A protein surface made of an exposed β-strand beside a helix poses a mixed chemical problem. The strand offers backbone groups that need well-aligned hydrogen-bond partners, the nonpolar side chains around it offer a surface to be covered, and charged groups nearby must be either paired or left in water. Such a site, on an OmpA family protein from Flavobacterium soyae, was the target for a nanobody (VHH). The structures were models, so every effect on binding described here is a prediction and not a measurement.

The target sequence was: MTDIIKYLKNVKNTSVLVAGHSDNVGNRDLNIALAQKRADFSKNYLIKNGIEASRIVTESKGPDEPIGDNMTSEGKASNRRTVITIK

The starting nanobody was: QVQLVETGGGLVQAGGSLRLSCAASGNIETIYNMGWYRQAPGKQRELVAAIIDFTLYVYADSVQGRFTISRDNAKNAVYLQMNSLTPEDTAVYFCNAGRSSHSVRGGYIDYWGQGTQVTVSS

This is the structural model for those sequences.
């Protein structure tokens, strides 16, 4: 997080999209909410470290964009993630 | 100290794919952040993608959806799968690794690879 904070302060006036993701275990609506909470946690961390709230937008992708195999423990862990896009 | 070794660069036609690899060796305990930056001639080095604290993925907008960063924690390696390449992706790609501070000192220590050239022809 510290290196991303330093980078974001250097590239002023960029927008920061924060997307939360989950694995596919359990109820879909709960996973969408969990992924939103994950995104919100990262947003709050950025704000606490001096990134302007107006630069940050959060969203939830729930379980819909896996990057790992949901049939394995390692894949599920990889899917439980936050993805930041620096615009 | 930590050494980073990049592989996988080269020449590719537009629309093609490359996979970059970077393996960390040395005192790799507590390396939590790994990623890729790139620098084209006459431009500032820019962030391409990174994995922070194992669960936070960061992408530049110009590569989101085309590039995928992944990490093999057992090998302490980070990968960049680059699909749908365009000439604008031509640059030297640098592997970066760093530790998030576990100490009250709050220090951040960066390690950089030597870079690997990626050239995308039209």

Residues are numbered sequentially along each chain, not by an antibody scheme. In the starting model, the binder's CDR2 ran alongside the target's last strand, with Thr55, Tyr57, Tyr59 and framework Asp61 forming backbone hydrogen bonds to the target's Thr82, Ile84 and Ile86. The binder's Tyr37 and Leu47 rested against Tyr7 of the target's first helix, and Tyr108 in CDR3 hydrogen-bonded to Asp3 of that helix. Each trial introduced one mutation into the current lead, which was initially this design.

The first trial, Leu56Val in CDR2, was predicted to stabilize the complex. Leucine had touched the target's Met1, Thr82 and Ile84, and valine kept only the two strand residues. A lost contact does not explain a gain, but β-branched residues favor an extended backbone, which may have suited this strand-pairing segment. The variant became the current lead.

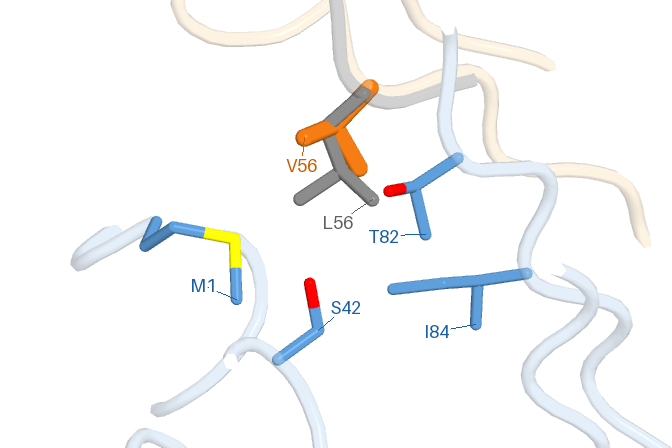
Leu56Val with the target's Met1, Ser42, Thr82 and Ile84, showing the old side chain in gray, the new one in orange and target residues in blue. In every panel, a dashed line is a polar contact in that particular model; a bond that most other predictions lack is treated as absent in the text.

Val58Lys, also in CDR2, was predicted to destabilize the complex severely. Valine had nestled against the target's Ile4, Ile84 and Ile86, where helix and strand meet. The lysine variant could not be placed on the target with confidence, so its contacts were unknown. A long, charged side chain probably fitted poorly among three isoleucines, and valine was retained.

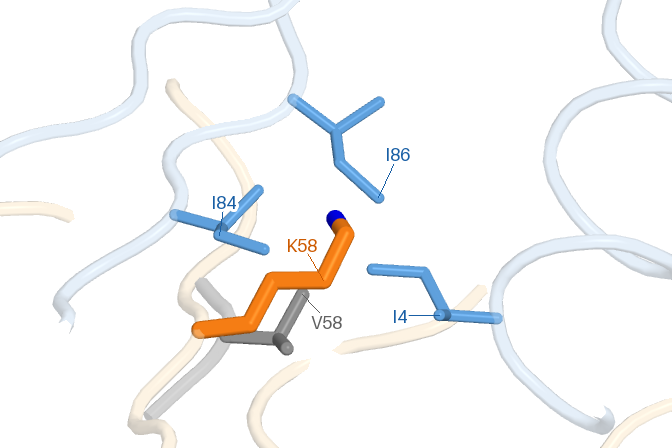
Val58Lys, overlaid on the earlier design's pose, with the target's Ile4, Ile84 and Ile86.

In CDR1, Asn33Asp left the predicted stability essentially unchanged. Asparagine had only grazed the target's Met1 and Asp3. Aspartate brought a negative charge near Asp3 and formed no new bond, yet the repulsion apparently cost little. The mutation was not kept.

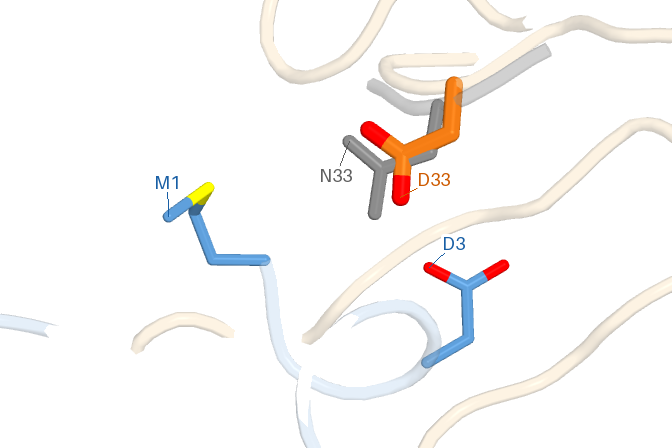
Asn33Asp with the target's Met1 and Asp3.

With Tyr59Thr in CDR2, the complex was predicted to be strongly destabilized. The backbone hydrogen bonds to the target's Ile84 and Ile86 survived, but the side chain now lay against Thr85 instead of Val83. Elsewhere, the binder's Tyr108 lost its hydrogen bond to the target's Asp3. A small, polar side chain may have supported the interface less well, although the contacts did not single out a cause. Tyrosine stayed.

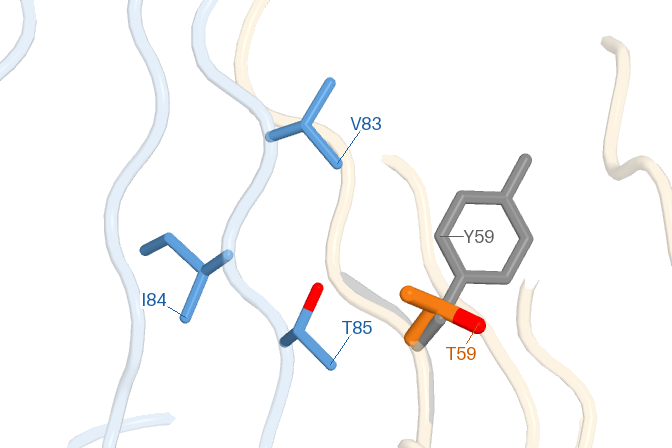
Tyr59Thr with the target's Val83, Ile84 and Thr85.

Asn33Ile was predicted neither to stabilize nor to destabilize the complex appreciably. Isoleucine packed against the target's Asp3 and Ile4, which was closer contact than asparagine had made. Any benefit from covering Ile4 may have been offset by crowding a carboxylate with hydrocarbon. The current lead did not change.

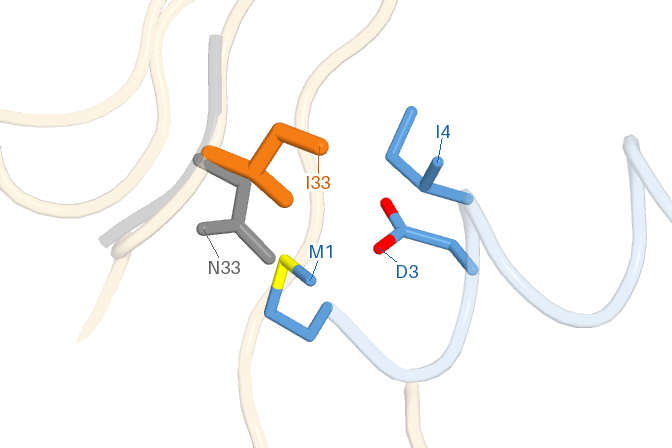
Asn33Ile with the target's Met1, Asp3 and Ile4.

The next trial, Thr55Gln in CDR2, was predicted to destabilize the complex. Both residues made the same backbone hydrogen bond to the target's Thr82, so the contacts left the difference unexplained. One possibility is that the compact, β-branched threonine held this end of the paired segment in shape better than a flexible glutamine. Threonine was kept.

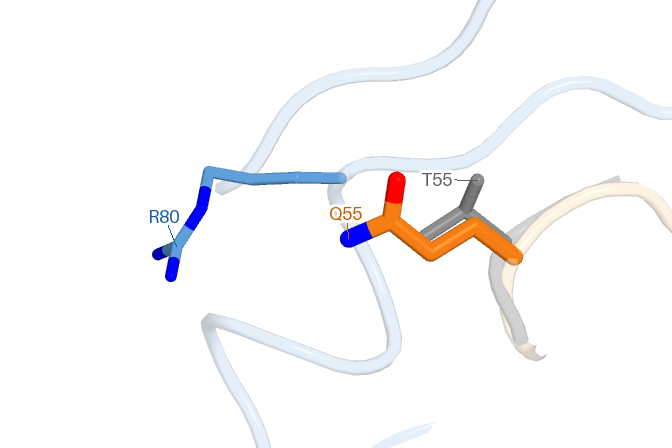
Thr55Gln with the target's Arg80.

For Val58Trp, the prediction was a large destabilization. Valine's fit against the target's Ile4, Ile84 and Ile86 gave way to a model with no reliable binding position. Tryptophan is largely nonpolar, so charge alone could not account for the sensitivity of this position. Both it and lysine were probably too large for the space, and the mutation was discarded.

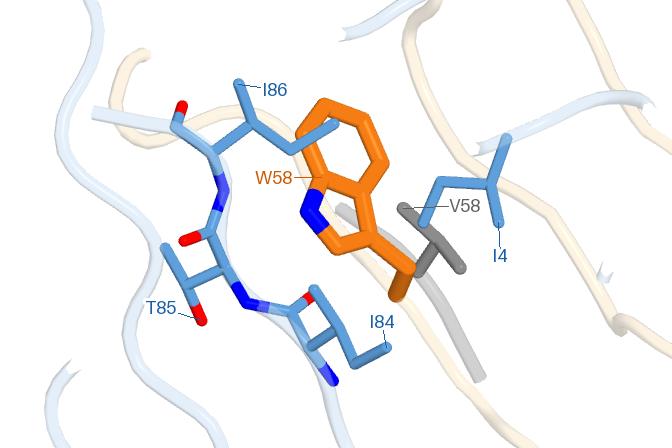
Val58Trp, overlaid on the earlier design's pose, with the target's Ile4, Ile84, Thr85 and Ile86.

Asn33Glu was predicted to stabilize the complex greatly. Where asparagine had hardly reached the target, glutamate packed against Met1 and hydrogen-bonded to the backbone of Met1 and Thr2. The first turn of a helix exposes unpaired NH groups and carries a partial positive charge, making it a natural site for a carboxylate. Glutamate's extra methylene probably provided the reach that aspartate had lacked.

Other contacts appeared as well: the binder's Leu47 met the target's Ile4, and its Asn96 hydrogen-bonded to the target's Asp3. The binder's Glu33 and Asp110 both lay near that same aspartate, but the like charges evidently did not outweigh the gains. This variant became the current lead.

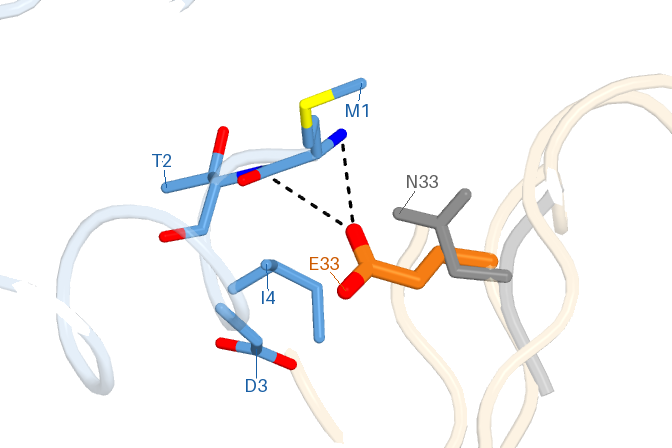
Asn33Glu with the target's Met1, Thr2, Asp3 and Ile4.

Ile52Thr, in CDR2, made little difference to the predicted stability. Threonine touched the target's Met1 as isoleucine had, while the binder's Asn96 lost its hydrogen bond to the target's Asp3. Neither that bond nor a fully nonpolar side chain at position 52 seemed essential. Isoleucine remained in the lead.

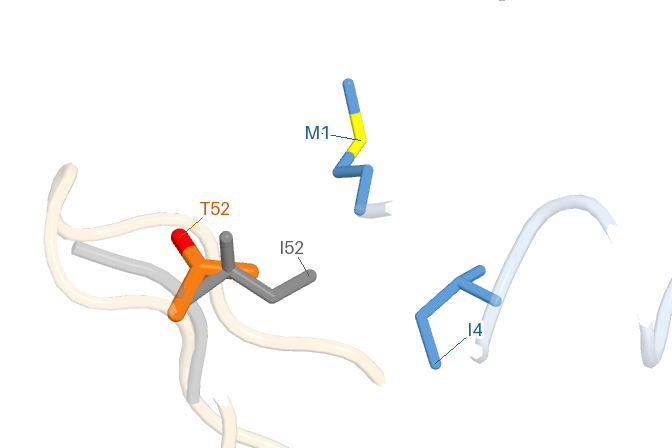
Ile52Thr with the target's Met1 and Ile4.

The models predicted that Val58Met would sharply destabilize the complex. Methionine still touched the target's Ile4, Ile84 and Ile86, and the binder even gained contacts, from Ile52 to the target's Ile4 and through a salt bridge from Asp61 to the target's Lys87. However, the binder's Glu33 lost its packing on Met1 and its hydrogen bonds to the target backbone. The longer side chain may have shifted the binder enough to disengage the helix end, consistent with the size limit suggested by lysine and tryptophan. Valine was again retained.

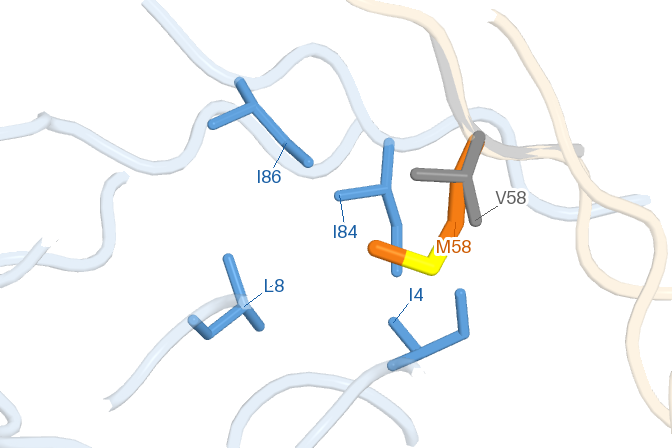
Val58Met with the target's Ile4, Leu8, Ile84 and Ile86.

Glu33Gln was predicted to destabilize the complex by a wide margin. Glutamine hydrogen-bonded to the target's Asp3 but gave up the packing on Met1 and the backbone bonds to Met1 and Thr2. The binder's Tyr37 gained a hydrogen bond to Asp3 as Asn96 lost one, and the Ile52 contact and Asp61 salt bridge reappeared, without making up the loss. Because glutamine is as long as glutamate but neutral, the series at position 33 suggested that reach and negative charge were needed together. Glutamate stayed.

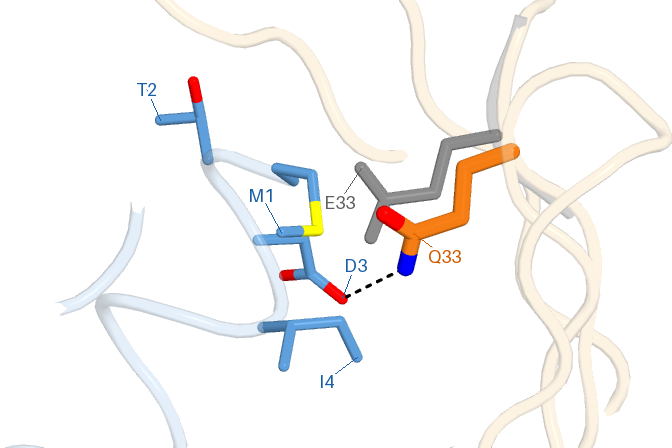
Glu33Gln with the target's Met1, Thr2, Asp3 and Ile4.

Tyr59Leu had a roughly neutral predicted effect on the complex. Leucine preserved the backbone bonds to the target's Ile84 and Ile86 but no longer touched Val83, and the binder's Tyr57 lost contact with the target's Ile67. Since threonine had also lost Val83, that contact alone was unlikely to explain its penalty. The position seemed to accept a fairly large, hydrophobic side chain with or without a ring. The mutation was not carried forward.

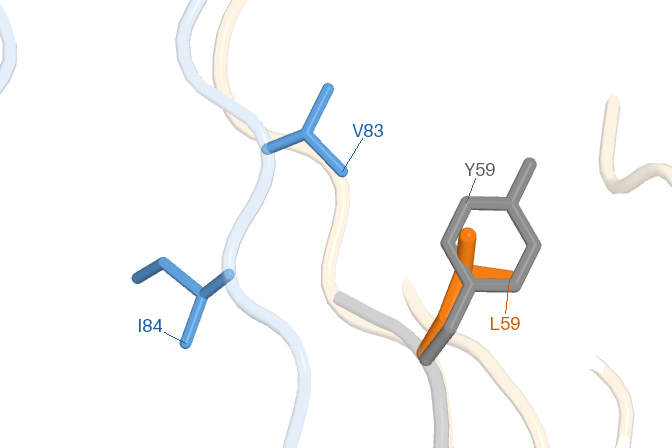
Tyr59Leu with the target's Val83 and Ile84.

In CDR3, Asp110Glu was predicted to destabilize the complex. Both acids lay against the target's Asp3, charge facing like charge. The binder's Ile52 gained contact with the target's Ile4, while Asn96 lost its hydrogen bond to Asp3. That bond had been lost harmlessly with Ile52Thr, so the longer acid may simply have been harder to accommodate beside Asp3. Aspartate was kept.

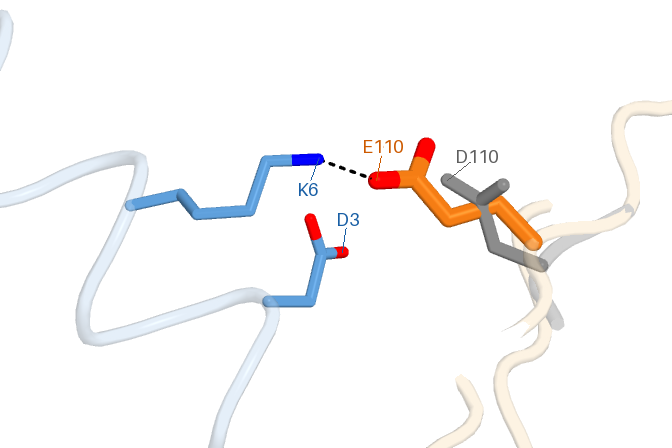
Asp110Glu with the target's Asp3 and Lys6.

Removing a hydroxyl from CDR2 through Tyr57Phe was predicted to stabilize the complex. Phenylalanine maintained the packing on the target's Arg81 and Val83 and the backbone bonds to Thr82 and Ile84. It lost contact with the target's Ile67, while the binder's Ala50 now reached the target's Ile4. The hydroxyl had made no hydrogen bond to the target, so its removal may have lowered the cost of shedding water. The variant became the current lead.

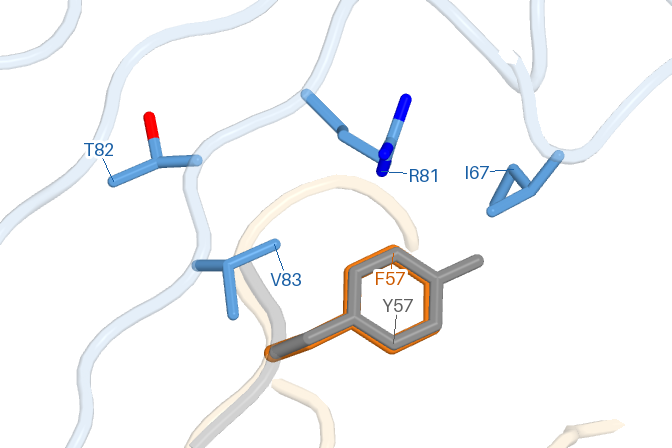
Tyr57Phe with the target's Ile67, Arg81, Thr82 and Val83.

Tyr108Thr, in CDR3, was predicted to destabilize the complex. Tyrosine had covered the target's Thr2 and Asp3 and hydrogen-bonded to Asp3, whereas threonine touched only Thr2. The binder's Glu33 also lost its packing on the target's Met1 and its bond to the Thr2 backbone, and Ala50 drew away from Ile4, although the Asp61 salt bridge returned. The long aromatic side chain probably helped to seat the helix end against the binder, and it was retained.

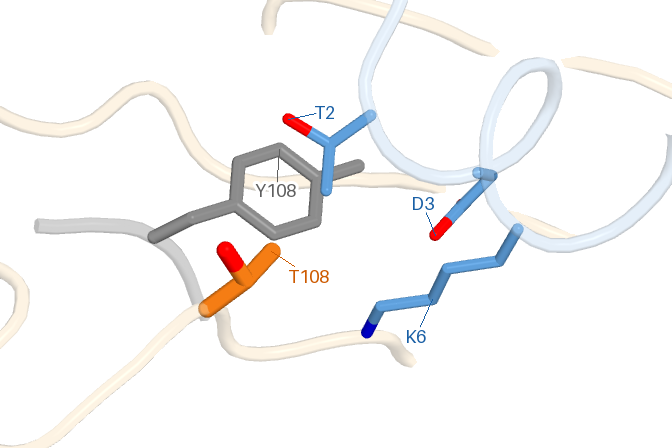
Tyr108Thr with the target's Thr2, Asp3 and Lys6.

After Phe57Leu, the predicted stability was about the same. Leucine kept the backbone bonds to the target's Thr82 and Ile84 and the packing on Val83, but lost Arg81. A nonpolar side chain over Val83 thus appeared sufficient, with little owed to the ring itself. Phenylalanine remained.

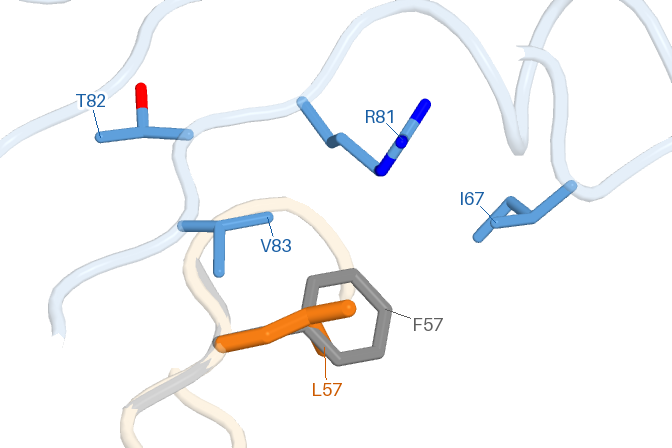
Phe57Leu with the target's Ile67, Arg81, Thr82 and Val83.

The best design overall combined Leu56Val, Asn33Glu and Tyr57Phe, and was predicted to form a far more stable complex than the starting nanobody. Its interface was modeled with confidence, with the binder's Glu33 hydrogen-bonded to the target backbone from Met1 through Ile4.

Its sequence was: QVQLVETGGGLVQAGGSLRLSCAASGNIETIYEMGWYRQAPGKQRELVAAIIDFTVFVYADSVQGRFTISRDNAKNAVYLQMNSLTPEDTAVYFCNAGRSSHSVRGGYIDYWGQGTQVTVSS

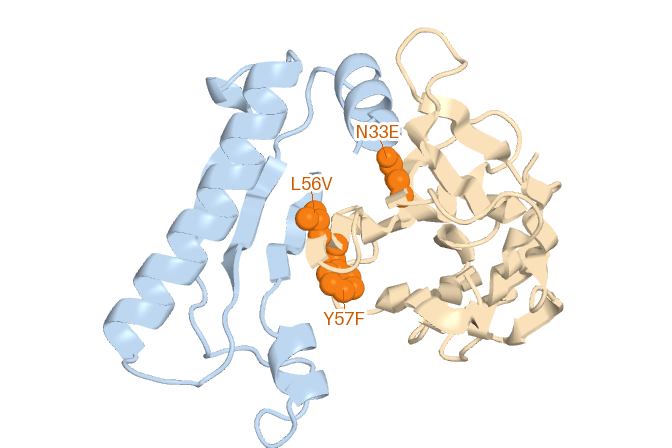
The whole final complex, with the target in pale blue, the binder in pale orange and the side chains that differ from the start as orange spheres.

Taken together, the predictions favored a binder that paired its backbone with the target strand from Thr82 to Ile86 while capping the start of the neighboring helix. Along the strand, they favored compact, β-branched residues at binder positions 55 and 56, a nonpolar phenylalanine or leucine at 57, and tyrosine or leucine at 59. Position 58, facing the target's Ile4, Ile84 and Ile86, called for the small, nonpolar valine. At the helix, the models favored glutamate at binder position 33, long enough to bring its charge to the exposed backbone, and tyrosine at 108 over the target's Thr2 and Asp3. The binder's Tyr37 and Leu47 covered the target's Tyr7 but were never varied. The changes to avoid, on these predictions, were a larger side chain at 58, a shorter or uncharged one at 33, threonine at 59 or 108, glutamine at 55, and a longer acid at 110.